# Editing a nanobody against antibiotic biosynthesis monooxygenase

The target is antibiotic biosynthesis monooxygenase from the Terrabacteria group: MYGLHGRIVATPGGGDALVALLLEGADGLADMESCRLYVISRDLKDPDAAWITEVWTDRAAHDASLKDERVREVIRRARPLIASMSDSMELVPVGGKGL

The starting nanobody, numbered sequentially along its chain, is: QVQLVESGGGLVQAGGSLRLSCAASGNLKRFGIYGWYRQTPGSQRELVATIILISDDSAGNTNYVDSVKGRFTISGDNAKNTVYLQMSSLKPEDTAVYYCNLFELLSFAVAAGDYWGQGTQVTVSS

The two are predicted to dock like this:
Amino acid sequence: MYGLHGRIVATPGGGDALVALLLEGADGLADMESCRLYVISRDLKDPDAAWITEVWTDRAAHDASLKDERVREVIRRARPLIASMSDSMELVPVGGKGL
Amino acid sequence: QVQLVESGGGLVQAGGSLRLSCAASGNLKRFGIYGWYRQTPGSQRELVATIILISDDSAGNTNYVDSVKGRFTISGDNAKNTVYLQMSSLKPEDTAVYYCNLFELLSFAVAAGDYWGQGTQVTVSS
Repeated sequence: MYGLHGRIVATPGGGDALVALLLEGADGLADMESCRLYVISRDLKDPDAAWITEVWTDRAAHDASLKDERVREVIRRARPLIASMSDSMELVPVGGKGL
Repeated sequence: QVQLVESGGGLVQAGGSLRLSCAASGNLKRFGIYGWYRQTPGSQRELVATIILISDDSAGNTNYVDSVKGRFTISGDNAKNTVYLQMSSLKPEDTAVYYCNLFELLSFAVAAGDYWGQGTQVTVSS
């Protein structure tokens, strides 16, 4: 399995709009069985920050999703709302509840 | 490490044209969002244009701030890891330092890096 984890900080006051776009992107993944987990969380200490955790069956399936035009359009719309990104990790998920 | 080098700035009369270039080098990821930003003294950087580049695909999905639509064109050359900003019908209010940005992605929502160039001055005289 291939895992991703990271933090996104929206432009000041943009947290709600950014989360809405991330959820729209996640809805576009609903028919991708290769996406095993896609969790968007708000940071309790910063209303403009969100955390994302992803689990995919393999890296190739994840990389193919980035070429999807619906995904690219959401990324294009999201970019002006993003002030910074940090704490990015590539991971090898080994198991757990919900997988 | 990724480095961005802007070029093509200078002094131009109003109504004129300039083409900015941003050459990316280093350990590049295959998926990124390039952007041109501009800044005047005492102001925050303003987004001008963005383009999505994928190393084994065509460049696409552009975005422009309203004040430059129809006058500026962003384009990319995947083979050279270079993006361009063609500026036409330049106005004195376009005078600024122009910065290239590369926002590299691991996924739709997880970044690999956020890189900035040193800037290039564009001065439009009336």

All structures and binding changes here are computed predictions, not laboratory measurements.

## Step 1: L to F at position 105, D to E at position 114

In the binder's CDR3 loop, L105 rests against target I75 and M85, while D114 has no steady partner. Predicted binding is about the same, so the starting design remains the current lead. E114 gains a salt bridge to target R79, but F105 only grazes I82; gain and loss may cancel.

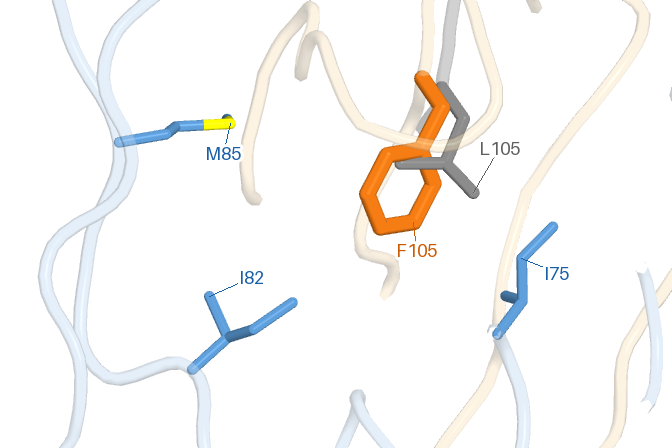
L to F at position 105 (old side chain gray, new orange), with target I75, I82 and M85 in blue. Dashes in these pictures mark polar contacts in a single prediction; the text goes by what most predictions agree on, which may be fewer bonds.

## Step 2: F to H at position 103, V to T at position 110

Binder F103 lies against target R79, I82 and M85, and V110 against L4, H5, G6 and S88. This variant is predicted to bind far more weakly and is dropped. No reliable pose emerges, but both edits add polarity to CDR3, which may spoil hydrophobic packing.

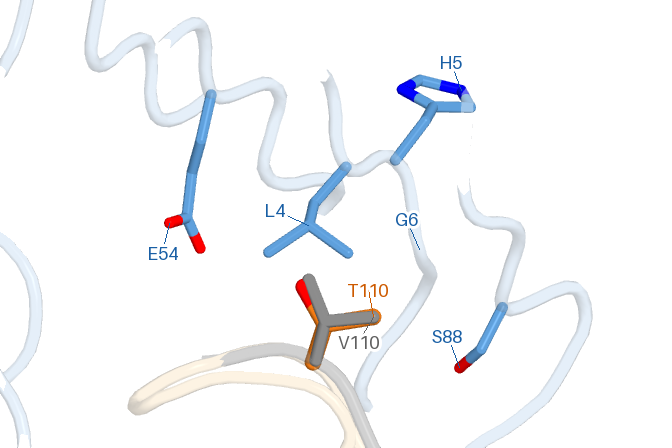
V to T at position 110, near target L4, H5 and S88.

## Step 3: R to E at position 30, F to L at position 108, D to S at position 114

R30, in CDR1, touches target D63 near K67. Binder F108 fills a hydrophobic patch including target L22, Y38, V74 and I75, while D114 is unengaged. Predicted binding weakens, and the current lead stays. The pose is uncertain, though E30 might repel target D63.

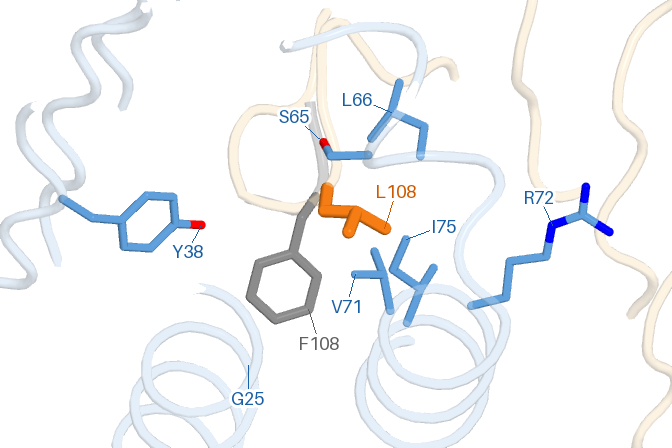
F to L at position 108, laid onto the earlier design's pose, near target Y38, V71 and I75.

## Step 4: S to R at position 107, A to S at position 111

Binder S107 hydrogen-bonds to target E54 and touches H62; A111 meets target M85 and bonds through its backbone to S88. The pair is predicted to bind more weakly and is discarded. Arginine may be too long for serine's place, but there is no dependable structure to check.

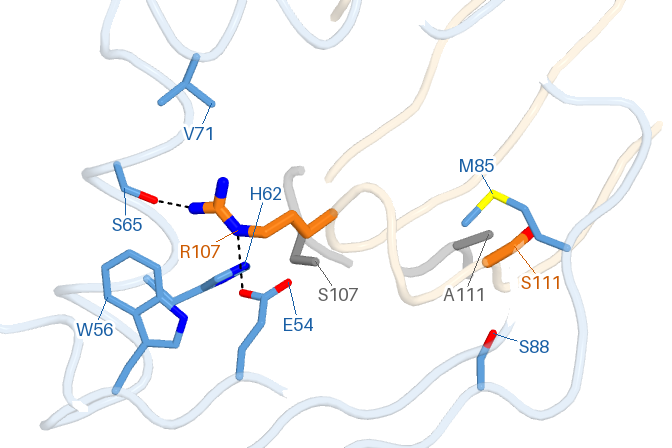
S to R at position 107 and A to S at position 111, near target E54, H62 and M85.

## Step 5: F to Y at position 103, L to Q at position 106, D to Q at position 114

Binder F103 contacts target R79, I82 and M85. L106 touches target L4 and E90, with a backbone hydrogen bond to H62, and binder D114 lacks a partner. Much weaker binding is predicted, so nothing is kept. The contacts are unresolved; polar groups at packing positions are a plausible cost.

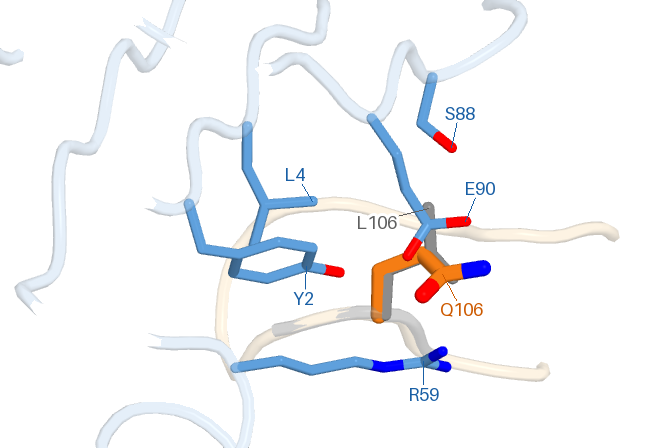
L to Q at position 106, near target Y2, L4 and E90.

## Step 6: R to H at position 30, D to A at position 56

Binder R30 sits against target D63, and D56 in CDR2 forms a salt bridge with target K67. The result is predicted to bind more weakly and is set aside. It cannot be placed reliably, but removing charges that complement the target helix may matter.

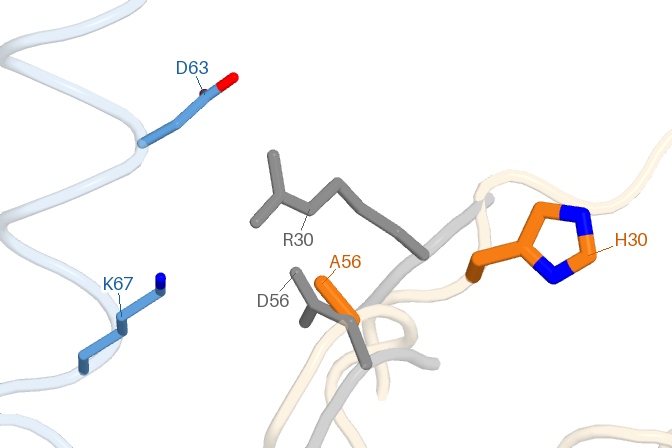
R to H at position 30 and D to A at position 56, near target D63 and K67.

## Step 7: L to F at position 106, S to R at position 107

Binder L106 leans on target L4 and E90, beside the bond from S107 to target E54. Predicted binding is weaker, leaving the current lead in place. No trustworthy pose results. The arginine shared with step 4 is a suspect, though neither step isolates it.

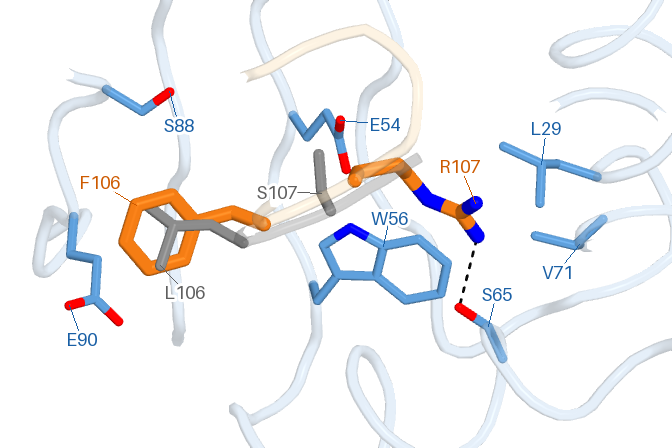
L to F at position 106 and S to R at position 107, near target E54, W56 and E90.

## Step 8: I to K at position 33, L to Y at position 106, F to V at position 108

I33, in CDR1, touches target I75 and R79. Binder L106 meets target L4 and E90, and F108 the patch around L22. This combination is predicted to bind more weakly and is dropped. Its geometry is unclear, but lysine could repel target R79, and valine could underfill the patch.

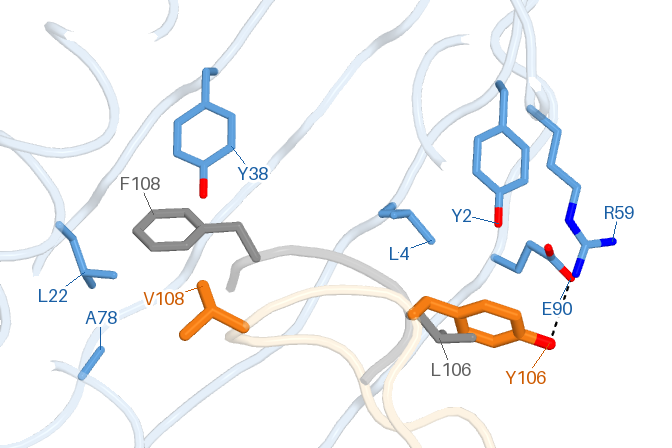
F to V at position 108 and L to Y at position 106, near target L4, L22 and E90.

## Step 9: F to L at position 108, V to K at position 110

Binder F108 nestles among target L22, V74 and I75, while V110 covers the target strand from L4 to G6. The model predicts weaker binding, and neither edit is retained. Without a credible pose, the cost of burying lysine's charge is only a possible explanation.

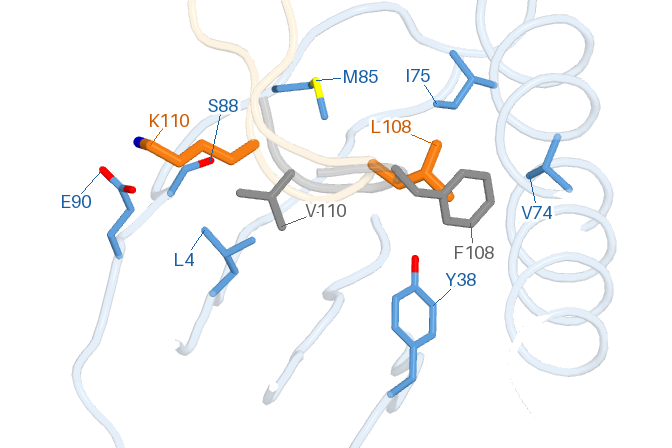
F to L at position 108 and V to K at position 110, near target L4, I75 and S88.

## Step 10: I to L at position 52, S to K at position 55, V to A at position 110

In CDR2, binder I52 touches target R72, I75 and R76, and S55 has no lasting contact. Binder V110 lies on target L4, H5, G6 and S88. The variant is predicted to bind more tightly and becomes the current lead, with all three edits.

Binder L52 keeps target R72, K55 stays unengaged, and A110 brushes target M85 and S88. Target L4 now meets binder S107 in place of L106, which also loses its backbone bond to target H62. These mostly lighter contacts do not explain the gain.

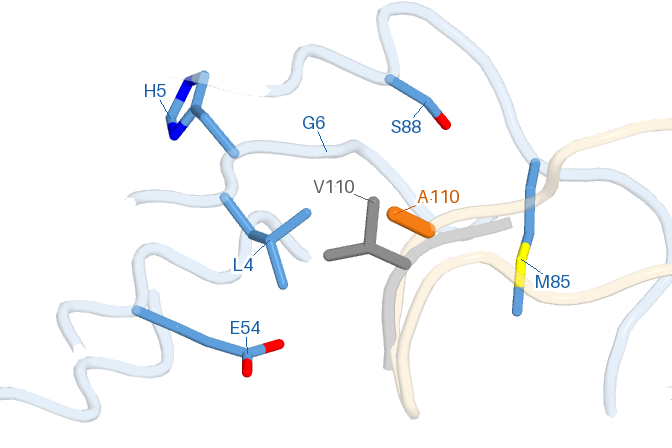
V to A at position 110, near target L4, M85 and S88.

## Step 11: F to V at position 103, A to L at position 109

Binder F103 spans target R79, I82 and M85, and A109 touches target I8 and I52. Together the edits weaken predicted binding and are discarded. L109 reaches target I8, L22, I75, A78 and M85, but V103 only skims R79 and M85. Losing the ring may outweigh the added packing.

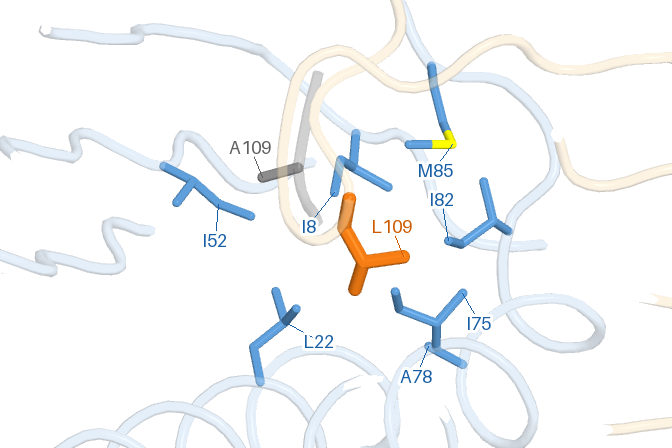
A to L at position 109, near target I8, L22 and I52.

## Step 12: F to L at position 108, A to V at position 110

Binder F108 contacts target L22, V74 and I75; A110 lightly touches M85 and S88. Predicted binding is essentially unchanged, and the current lead stands. L108 loses target V74, while V110 regains target L4 and H5. The edits may offset each other, or each may matter little.

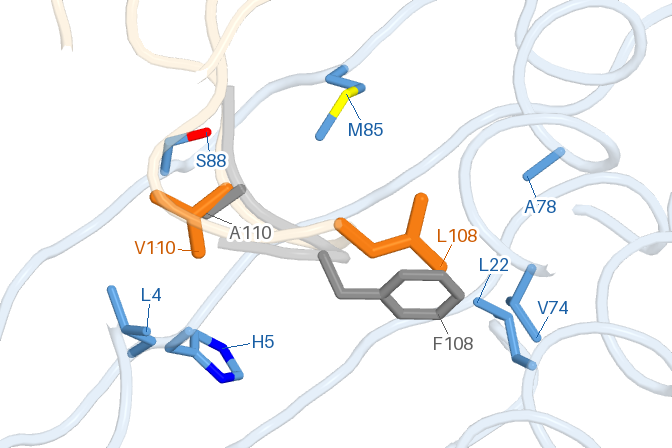
F to L at position 108 and A to V at position 110, near target L4, L22 and V74.

## Step 13: F to W at position 103, S to L at position 107

Binder F103 rests on target R79, I82 and M85, while S107 touches L4 and H62 and bonds to E54. This pair is predicted to bind far more weakly and is rejected.

W103 keeps the old ring's partners, but L107 presses on target E54 with no hydrogen bond. The binder shifts, and its I33 and L47 lose their contacts. A bulkier, nonpolar side chain against a carboxylate is the likelier problem.

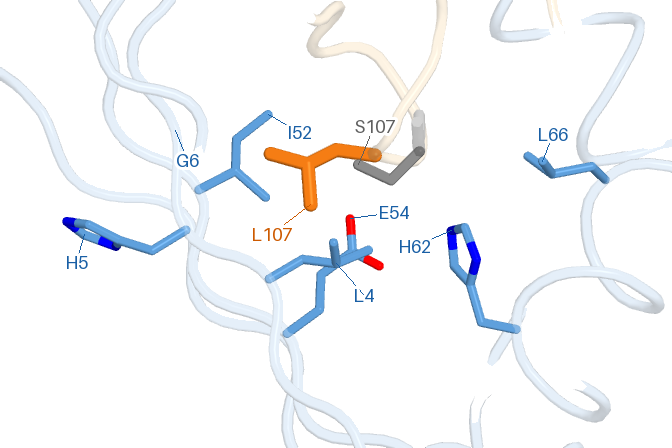
S to L at position 107, near target L4, H5 and E54.

## Step 14: S to Q at position 58, F to E at position 103, F to L at position 108

S58, in CDR2, grazes target R72. Binder F103 covers target R79, I82 and M85, and F108 meets L22, V74 and I75. Predicted binding falls sharply, so the current lead is unchanged. The pose is unreliable, but glutamate probably suits the nonpolar I82 and M85 poorly, despite the nearby arginine.

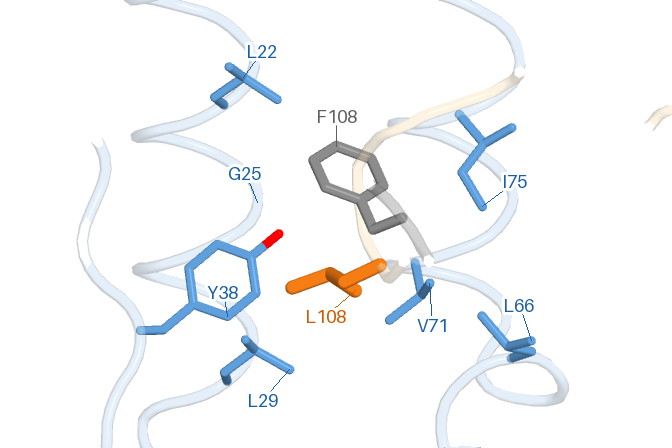
F to L at position 108, near target L22, Y38 and I75.

## Step 15: F to W at position 103, F to L at position 108

Binder F103 faces target R79, I82 and M85, and F108 faces L22, V74 and I75. The design is predicted to bind far more tightly and becomes the current lead, with both edits.

The broader W103 extends to target S84, and L108 settles against target I75 and A78. Binder R30 gains target Y2 and R59, although some contacts go, including the bond from binder N101 to target R79. Neither edit brought a gain with its earlier companions, so they may work together, the smaller leucine perhaps letting the loop seat the larger ring.

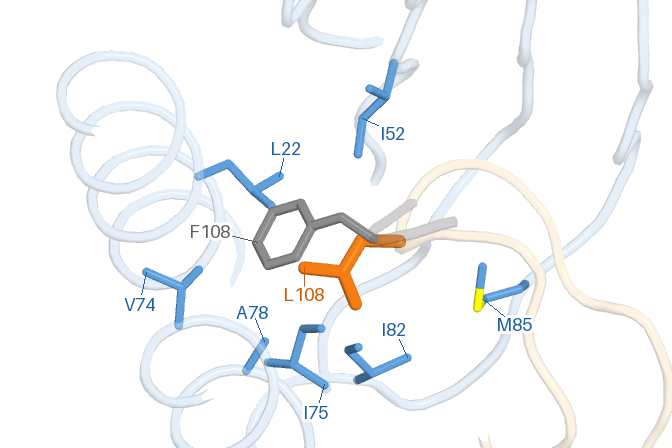
F to L at position 108, near target L22, I75 and A78.

## Step 16: K to E at position 29, S to K at position 107, L to M at position 108

K29, in CDR1, just reaches target R59. Binder S107 bonds to target E54, and L108 touches I75 and A78. The variant is predicted to bind much more weakly and is dropped. No firm pose is available; lysine at 107 may be too large, even though its charge complements E54.

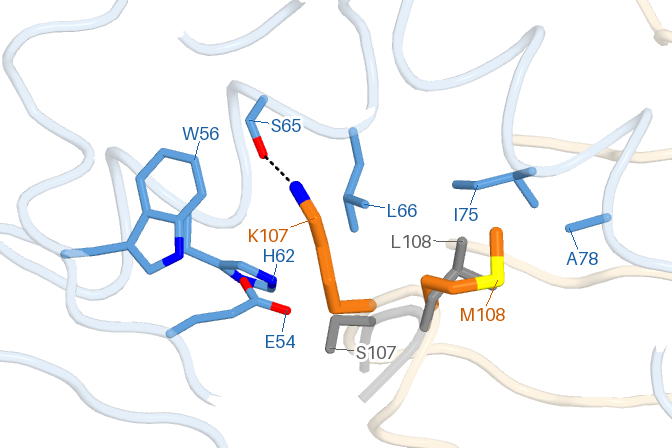
L to M at position 108 and S to K at position 107, near target E54, I75 and A78.

## Step 17: R to E at position 30, L to Y at position 106, L to M at position 108

Binder R30 now hydrogen-bonds to target Y2 and forms salt bridges with D63 and E90. Binder L106 meets target L4 and E90, and L108 meets I75 and A78. Far weaker binding is predicted, and the edits are discarded.

E30 has no steady contact, Y106 keeps the same partners, and M108 retains only target I75. CDR2 also loses contacts. Reversing the charge beside the target's acidic residues is the most likely cause.

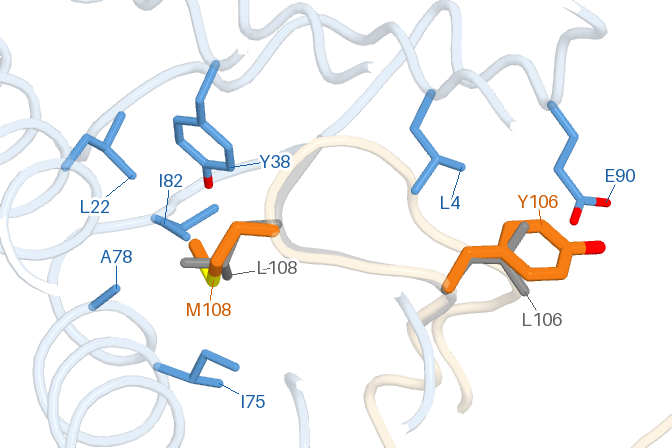
L to M at position 108 and L to Y at position 106, near target L4, I75 and E90.

## Step 18: N to Y at position 101, S to E at position 107

In CDR3, N101 makes glancing contact with target R79, and S107 bonds to target E54. This design is predicted to bind far more weakly, so the current lead holds. Its placement is uncertain, but E107 would plausibly repel E54.

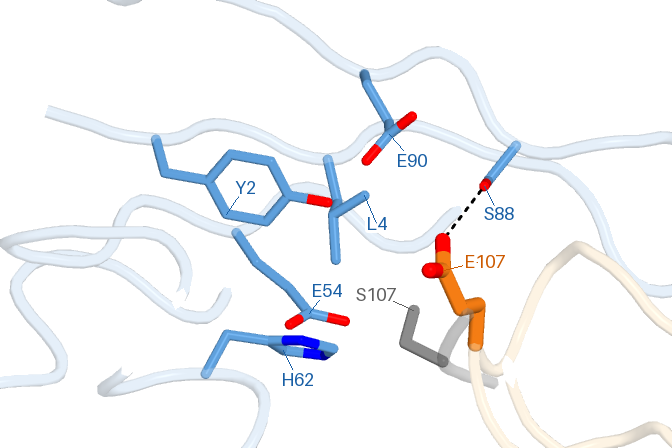
S to E at position 107, near target L4, E54 and H62.

## The resulting design

The best design is that of step 15, predicted to bind far more tightly than the start. It carries I to L at position 52, S to K at position 55, F to W at position 103, F to L at position 108 and V to A at position 110.

Its sequence is: QVQLVESGGGLVQAGGSLRLSCAASGNLKRFGIYGWYRQTPGSQRELVATILLIKDDSAGNTNYVDSVKGRFTISGDNAKNTVYLQMSSLKPEDTAVYYCNLWELLSLAAAAGDYWGQGTQVTVSS

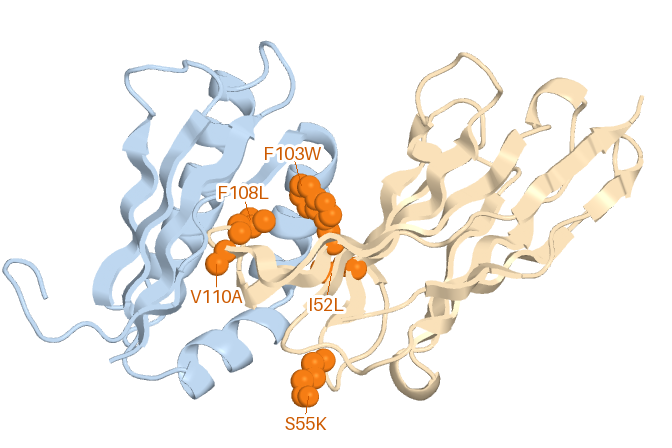
The final complex, with the target pale blue, the binder pale orange and side chains that differ from the start as orange spheres.

## What this target wants from a binder

Because edits always came in groups, preferences at single positions are inferences. The predictions favor a largely hydrophobic CDR3, especially tryptophan at 103, against target R79, I82, S84 and M85, paired with leucine at 108, against I75 and A78. They favor a small hydrogen-bonding serine at 107 facing target E54, and alanine or valine at 110. Outside CDR3, they favor arginine at 30 near target D63 and E90, while the binder's nonpolar F31, I33, L52 and I54 cover the target helices around L66, R72 and I75.

The predictions argue against replacing serine 107 with anything bulky or charged, since every such variant is predicted to bind more weakly. They also disfavor glutamate at 30, smaller or more polar side chains at 103, and polar or charged ones at 110.